The target is acireductone dioxygenase.

Target sequence: MVEAWLYNEEDPSDQREPHRYSPNRPVSMDELDVLGVLRWAIHPSEPDAVARVEQICKDREYKNQDVIIISKEKLPNYEEKLKTFFTEHMHEDEEIRYLLEGSGYFDVRSPGDQWIRIALKAGEMIILPAGMYHRFTLDSTNYLKCQRLFKEDPKWTPLNRSEETDKNSYRTSYVEAFIKTAA

Starting binder sequence: VLSLASLVRLRRARYFLSVARTRLRRARERRRDGDDDDEEAAALAEYERRKRELQAELRRFVRKLREAGRNSEASELIEYFREKYGITLPR

All structures and effects on binding described here were computed with a predictive model, and none was measured.

## Design 1: Arg14 and Phe16

With Arg14Phe and Phe16His in place, predicted binding fell sharply relative to the starting binder, which remained the template (the best design so far). Arg14 had hydrogen-bonded to the target's Thr181 and Ala177 backbone, which a phenyl ring cannot do, while Phe16 only grazed the target's Arg60 and Glu94. The variant could not be placed reliably, leaving each substitution's role unclear.

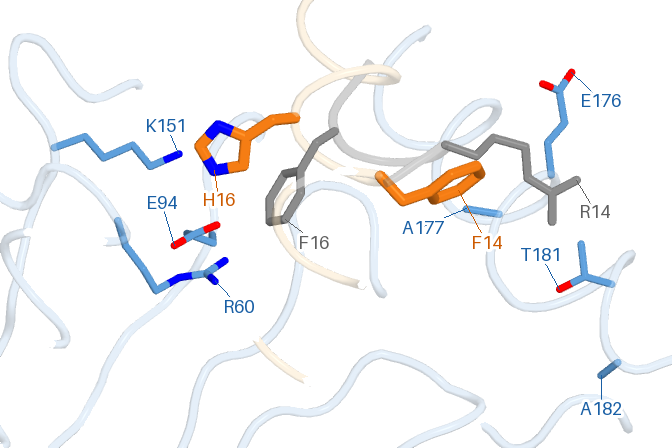
Arg14Phe and Phe16His with target Arg60, Glu94, Ala177 and Thr181, showing old side chains in gray, new ones in orange and target residues in blue. In every panel, a dashed line is a polar contact in that particular model; the text goes by what most predictions agree on, which may be fewer bonds.

## Design 2: Leu4 and Arg23

According to the prediction, Leu4Ser and Arg23Lys made the binder far worse at holding the target. Leu4 had rested against the target's Asp30 and Val34, while Arg23 paired with its Asp93 and leaned on its Tyr170. No dependable complex emerged. Serine offers less hydrophobic surface and lysine lacks arginine's flat tip, so either could have contributed.

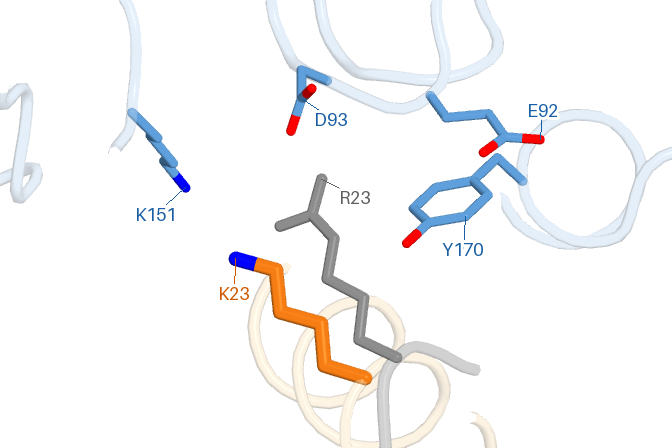
Arg23Lys with target Asp93, Lys151 and Tyr170.

## Design 3: Arg14 and Tyr15

The Arg14Tyr and Tyr15Lys variant performed far worse than the template in the model, with no trustworthy binding position. Tyr15 had nestled among the target's Pro129, Tyr174, Ala177 and Phe178. A charged lysine probably suited that hydrophobic pocket poorly, though Arg14's hydrogen bonds were also at stake.

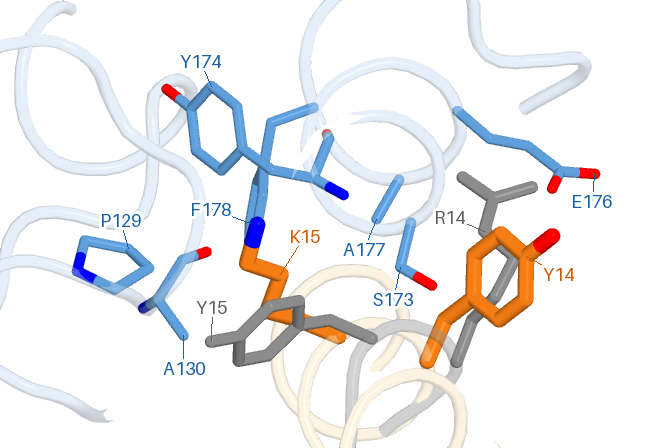
Arg14Tyr and Tyr15Lys, overlaid on the template's pose, with target Pro129, Tyr174, Ala177 and Phe178.

## Design 4: Leu7

Under Leu7Phe, predicted binding was worse. Both side chains lay against the target's terminal Ala183, and the binder's Arg11 even gained contact with target Thr181. The ring found no new partner, but the contacts do not explain the decline.

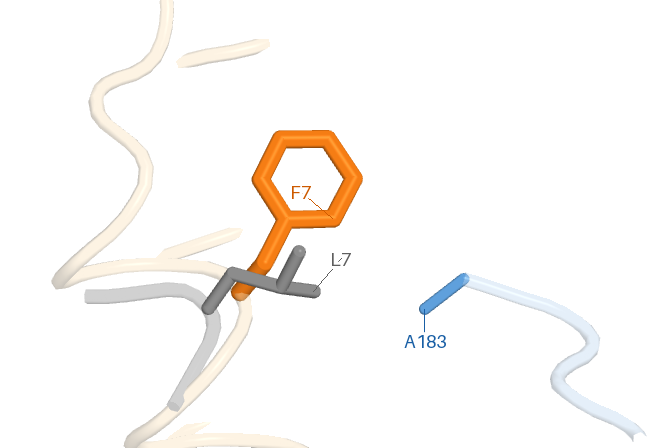
Leu7Phe with target Ala183.

## Design 5: Leu7 and Val19

Following Leu7Trp and Val19Pro, computed affinity decreased steeply, and the binder's placement became uncertain. Leu7 had touched the target's Ala183, and Val19 its Tyr170. Proline cannot donate a backbone hydrogen bond and may have distorted the binder's first helix, although the bulky tryptophan could share responsibility.

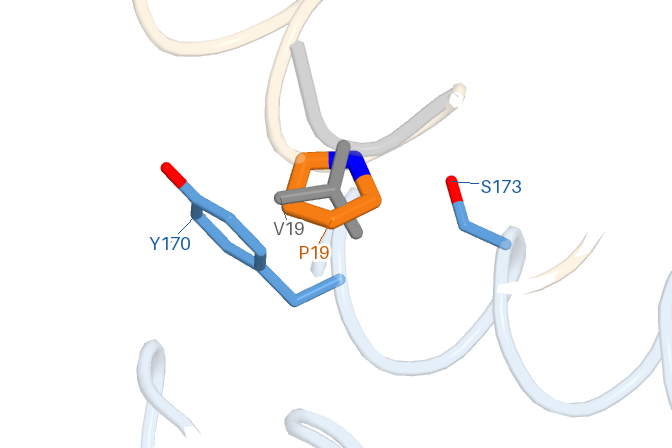
Val19Pro, overlaid on the template's pose, with target Tyr170 and Ser173.

## Design 6: Phe16

With Phe16Tyr in place, predicted binding rose substantially. Where phenylalanine had merely brushed the target's Arg60 and Glu94, tyrosine hydrogen-bonded to Arg60. The added hydroxyl apparently gave the ring a way to engage this charged patch, outweighing the loss of binder Arg14's bond to the target's Ala177 backbone. This design became the template.

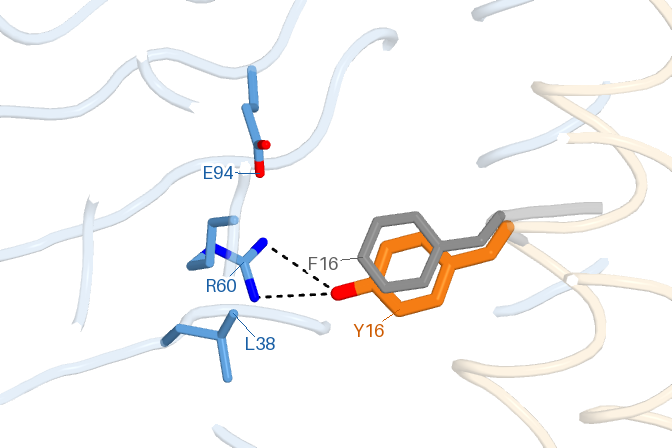
Phe16Tyr with target Leu38, Arg60 and Glu94.

## Design 7: Ser18 and Lys84

The model judged that Ser18His and Lys84Gln made the binder much worse at holding the target. Histidine still touched the target's Ser173 but lost Ser18's hydrogen bond to it. On the binder's third helix, neutral glutamine gave up Lys84's salt bridge to target Glu176. Either loss could have mattered, and the template stayed unchanged.

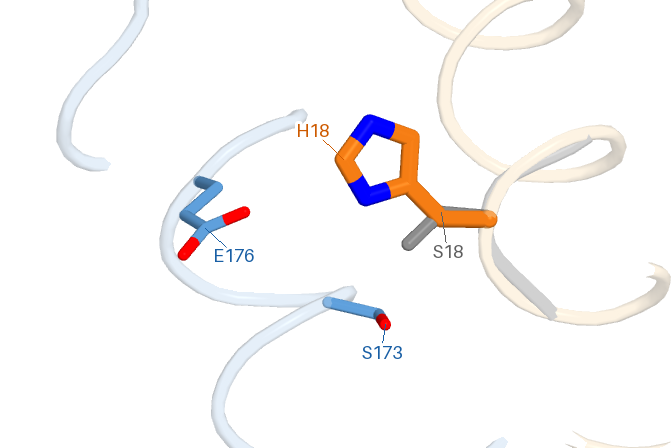
Ser18His with target Ser173 and Glu176.

## Design 8: Leu7

The Leu7Ala variant was predicted to perform on par with the template and was not kept. Both position 7 and the binder's Leu77 lost touch with target Ala183, while binder Arg12 and Tyr15 gained packing elsewhere. Since shrinking Leu7 was tolerated and enlarging it was not, this site seemed to have little to gain from bulk.

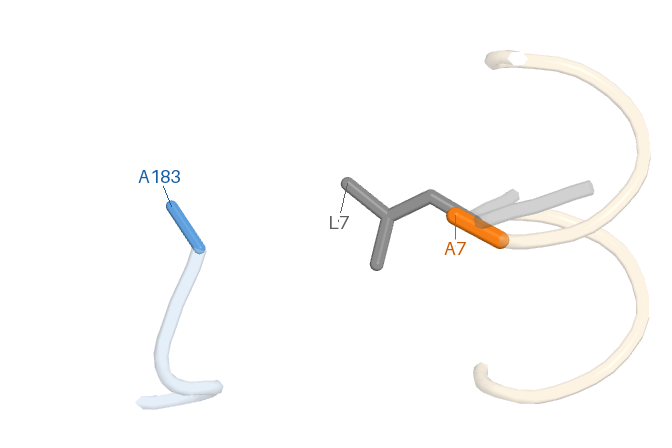
Leu7Ala with target Ala183.

## Design 9: Arg11 and Tyr15

Under Arg11Lys and Tyr15Phe, modelled binding was better. Lys11 stayed against the target's Phe178, and its hydrogen bond went to the backbone of Ala177 instead of Ala183. Phe15 surrendered tyrosine's bond to the target's Ala130 backbone but added packing against Ala130 and Ser173. A plain ring may have fitted this largely nonpolar pocket more snugly, though this design could not separate the substitutions. Both entered the template.

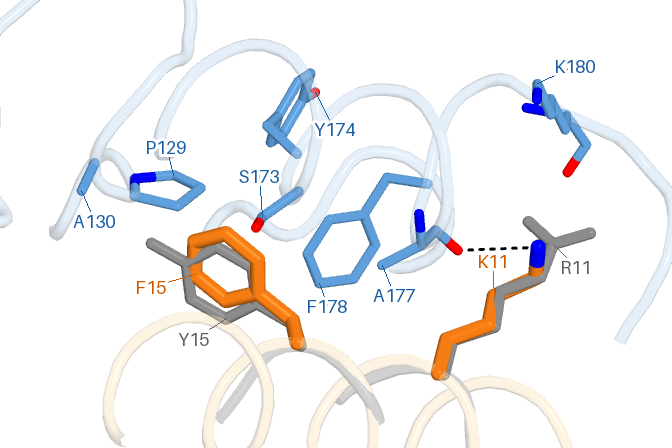
Arg11Lys and Tyr15Phe with target Pro129, Ala130, Tyr174, Ala177 and Phe178.

## Design 10: Leu2 and Lys11

Following Leu2Val and Lys11Arg, predicted affinity was maintained. Position 2, in a binder loop, made no lasting target contact either way. The restored arginine still lay against target Phe178 and bonded to the Val34 and Ala183 backbones instead of Ala177. Either basic residue seemed adequate, suggesting that Phe15 drove the previous gain. The template kept Leu2 and Lys11.

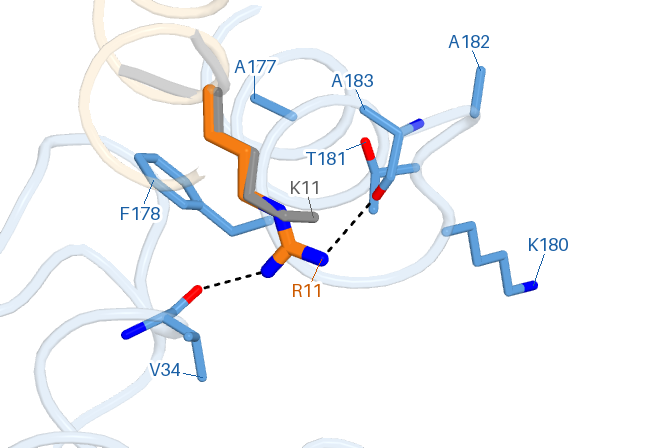
Lys11Arg with target Val34, Ala177, Phe178 and Ala183.

## Design 11: Lys11 and Arg23

With Lys11Met and Arg23Tyr in place, computed binding fell heavily, and no convincing complex formed. Methionine could not reproduce Lys11's side-chain hydrogen bond to the target backbone. Tyrosine put a rigid ring where Arg23 had reached the target's Glu92, Asp93 and Tyr170. Either change might have been the costly one.

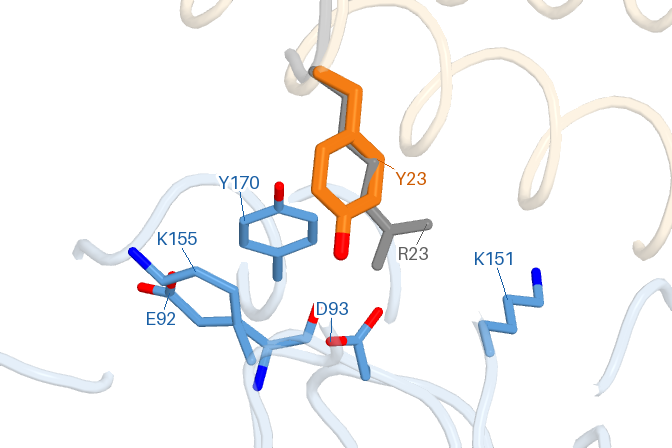
Arg23Tyr, overlaid on the template's pose, with target Glu92, Asp93 and Tyr170.

## Design 12: Thr22 and Lys84

Thr22Ser and Lys84Arg were predicted to make the binder considerably worse at holding the target. Arg84 preserved the salt bridge to target Glu176. Ser22, lacking threonine's methyl group, lost the packing against target Tyr170 and only skimmed Ser169. Binder Val8, Lys11 and Ser18 also lost contacts. The missing methyl was the likelier cause, but it was not tested alone.

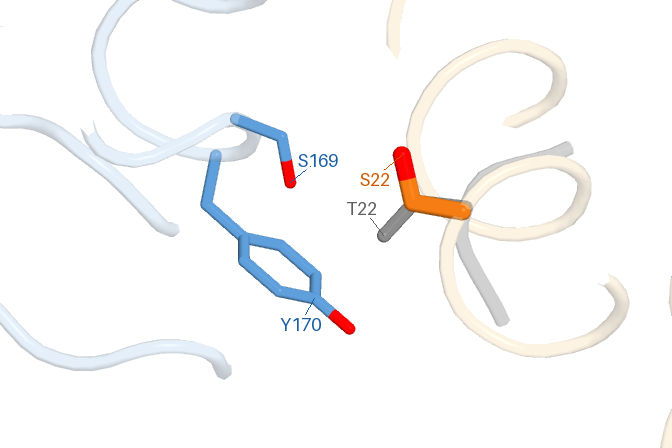
Thr22Ser with target Ser169 and Tyr170.

## Design 13: Phe15 and Arg26

In the prediction, the Phe15Met and Arg26Lys variant performed far below the template and had no reliable docking position. Flexible methionine may have filled the pocket beside the target's Tyr174 and Phe178 less well than a ring. Lysine kept Arg26's charge, but perhaps not its salt bridge to target Glu92 or its packing on Tyr170.

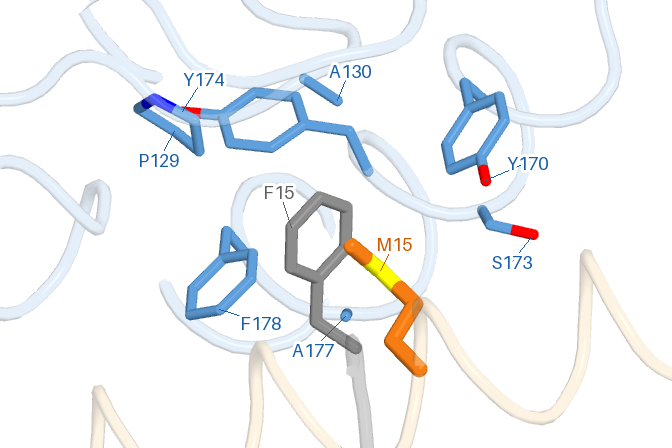
Phe15Met with target Pro129, Tyr174, Ala177 and Phe178.

## Design 14: Thr22

Under Thr22Val, predicted binding was essentially unaffected, and the template retained threonine. Valine, which has nearly the same shape but no hydroxyl, sat against the target's Ser169 and Tyr170 just as threonine had. Together with the serine variant, this suggested that branched shape mattered more here than polarity.

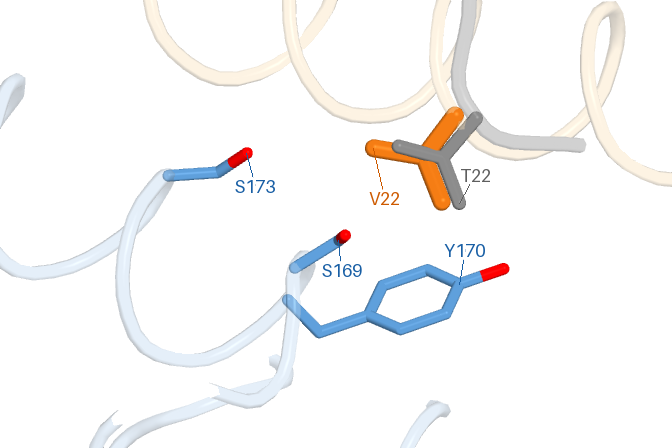
Thr22Val with target Ser169, Tyr170 and Ser173.

## Design 15: Phe15 and Tyr16

Following Phe15Leu and Tyr16Trp, modelled affinity decreased greatly. Leucine still touched the target's Ser173, Tyr174 and Phe178 but no longer reached Pro129, Ala130 or Ala177. Tryptophan lost tyrosine's hydrogen bond to target Arg60 and made only glancing contact. Both substitutions undid interactions associated with earlier gains, so both plausibly contributed.

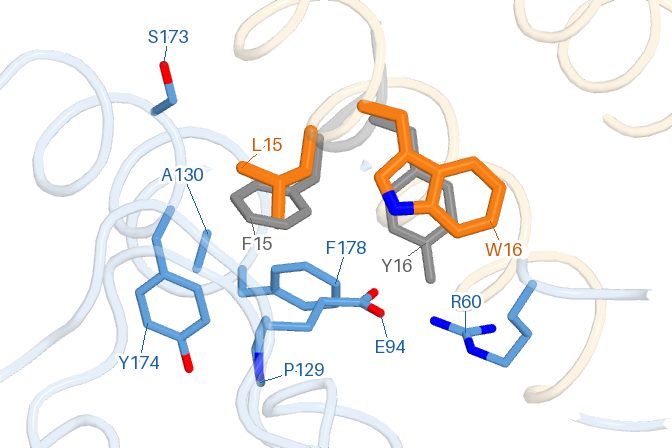
Phe15Leu and Tyr16Trp with target Arg60, Glu94, Pro129, Tyr174 and Phe178.

## Design 16: Arg23 and Tyr80

With Arg23Asn and Tyr80Phe in place, predicted binding rose. Arg23 had formed a salt bridge to target Asp93, but also sat near the like-charged Lys151. Neutral asparagine gave up the bridge, avoided that repulsion, and hydrogen-bonded to the target's Lys155 and Tyr170. On the third helix, Phe80 settled against target Ala182, where Tyr80 had held no stable contact in the template. Either substitution could explain the gain, and both were kept.

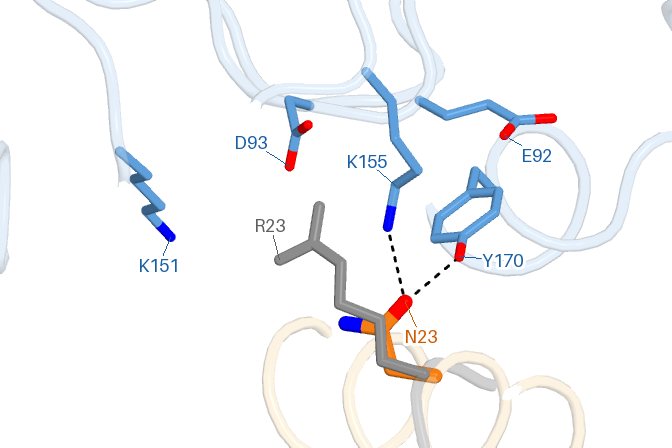
Arg23Asn with target Asp93, Lys151, Lys155 and Tyr170.

## The resulting binder

Design 16 was the best overall, carrying Arg11Lys, Tyr15Phe, Phe16Tyr, Arg23Asn and Tyr80Phe. Its predicted binding was far better than the starting binder's, and its interface was modelled with confidence.

Final binder sequence: VLSLASLVRLKRARFYLSVARTNLRRARERRRDGDDDDEEAAALAEYERRKRELQAELRRFVRKLREAGRNSEASELIEFFREKYGITLPR

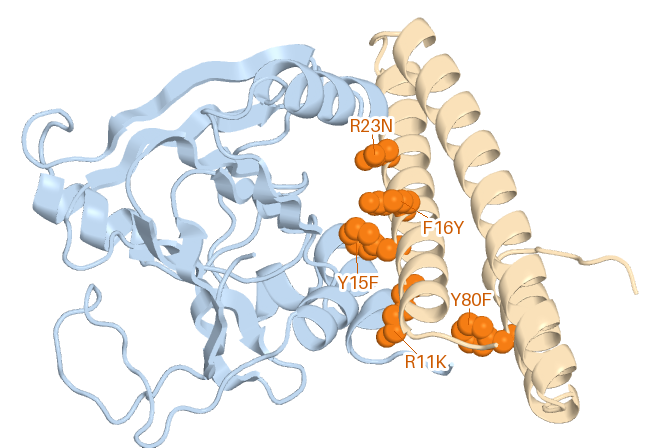
The final complex, with the target in pale blue, the binder in pale orange and side chains that differ from the start as orange spheres.

## What this target wants

The predictions favored a binder whose first helix carried most of the interface. They favored an aromatic ring, apparently best as phenylalanine, at position 15, in the pocket lined by the target's Pro129, Ala130, Tyr174, Ala177 and Phe178. The clearest single gain came from tyrosine at 16, hydrogen-bonding to target Arg60. Position 11 accepted lysine or arginine beside target Phe178, and position 22 accepted threonine or valine against target Tyr170.

Paired substitutions gave weaker support for asparagine at 23 near target Lys155 and phenylalanine at 80 against target Ala182. They also argued for keeping the binder's Leu4 and Val19 for packing, Arg14 and Ser18 for hydrogen bonds, and Arg26 and Lys84 for salt bridges to target Glu92 and Glu176.

The predictions disfavored extra bulk at position 7. With the caveat that each came with a second substitution, they also advised against nonaromatic residues at 15, rings at 14, tryptophan or histidine at 16, serine at 22 and proline within the binding helix.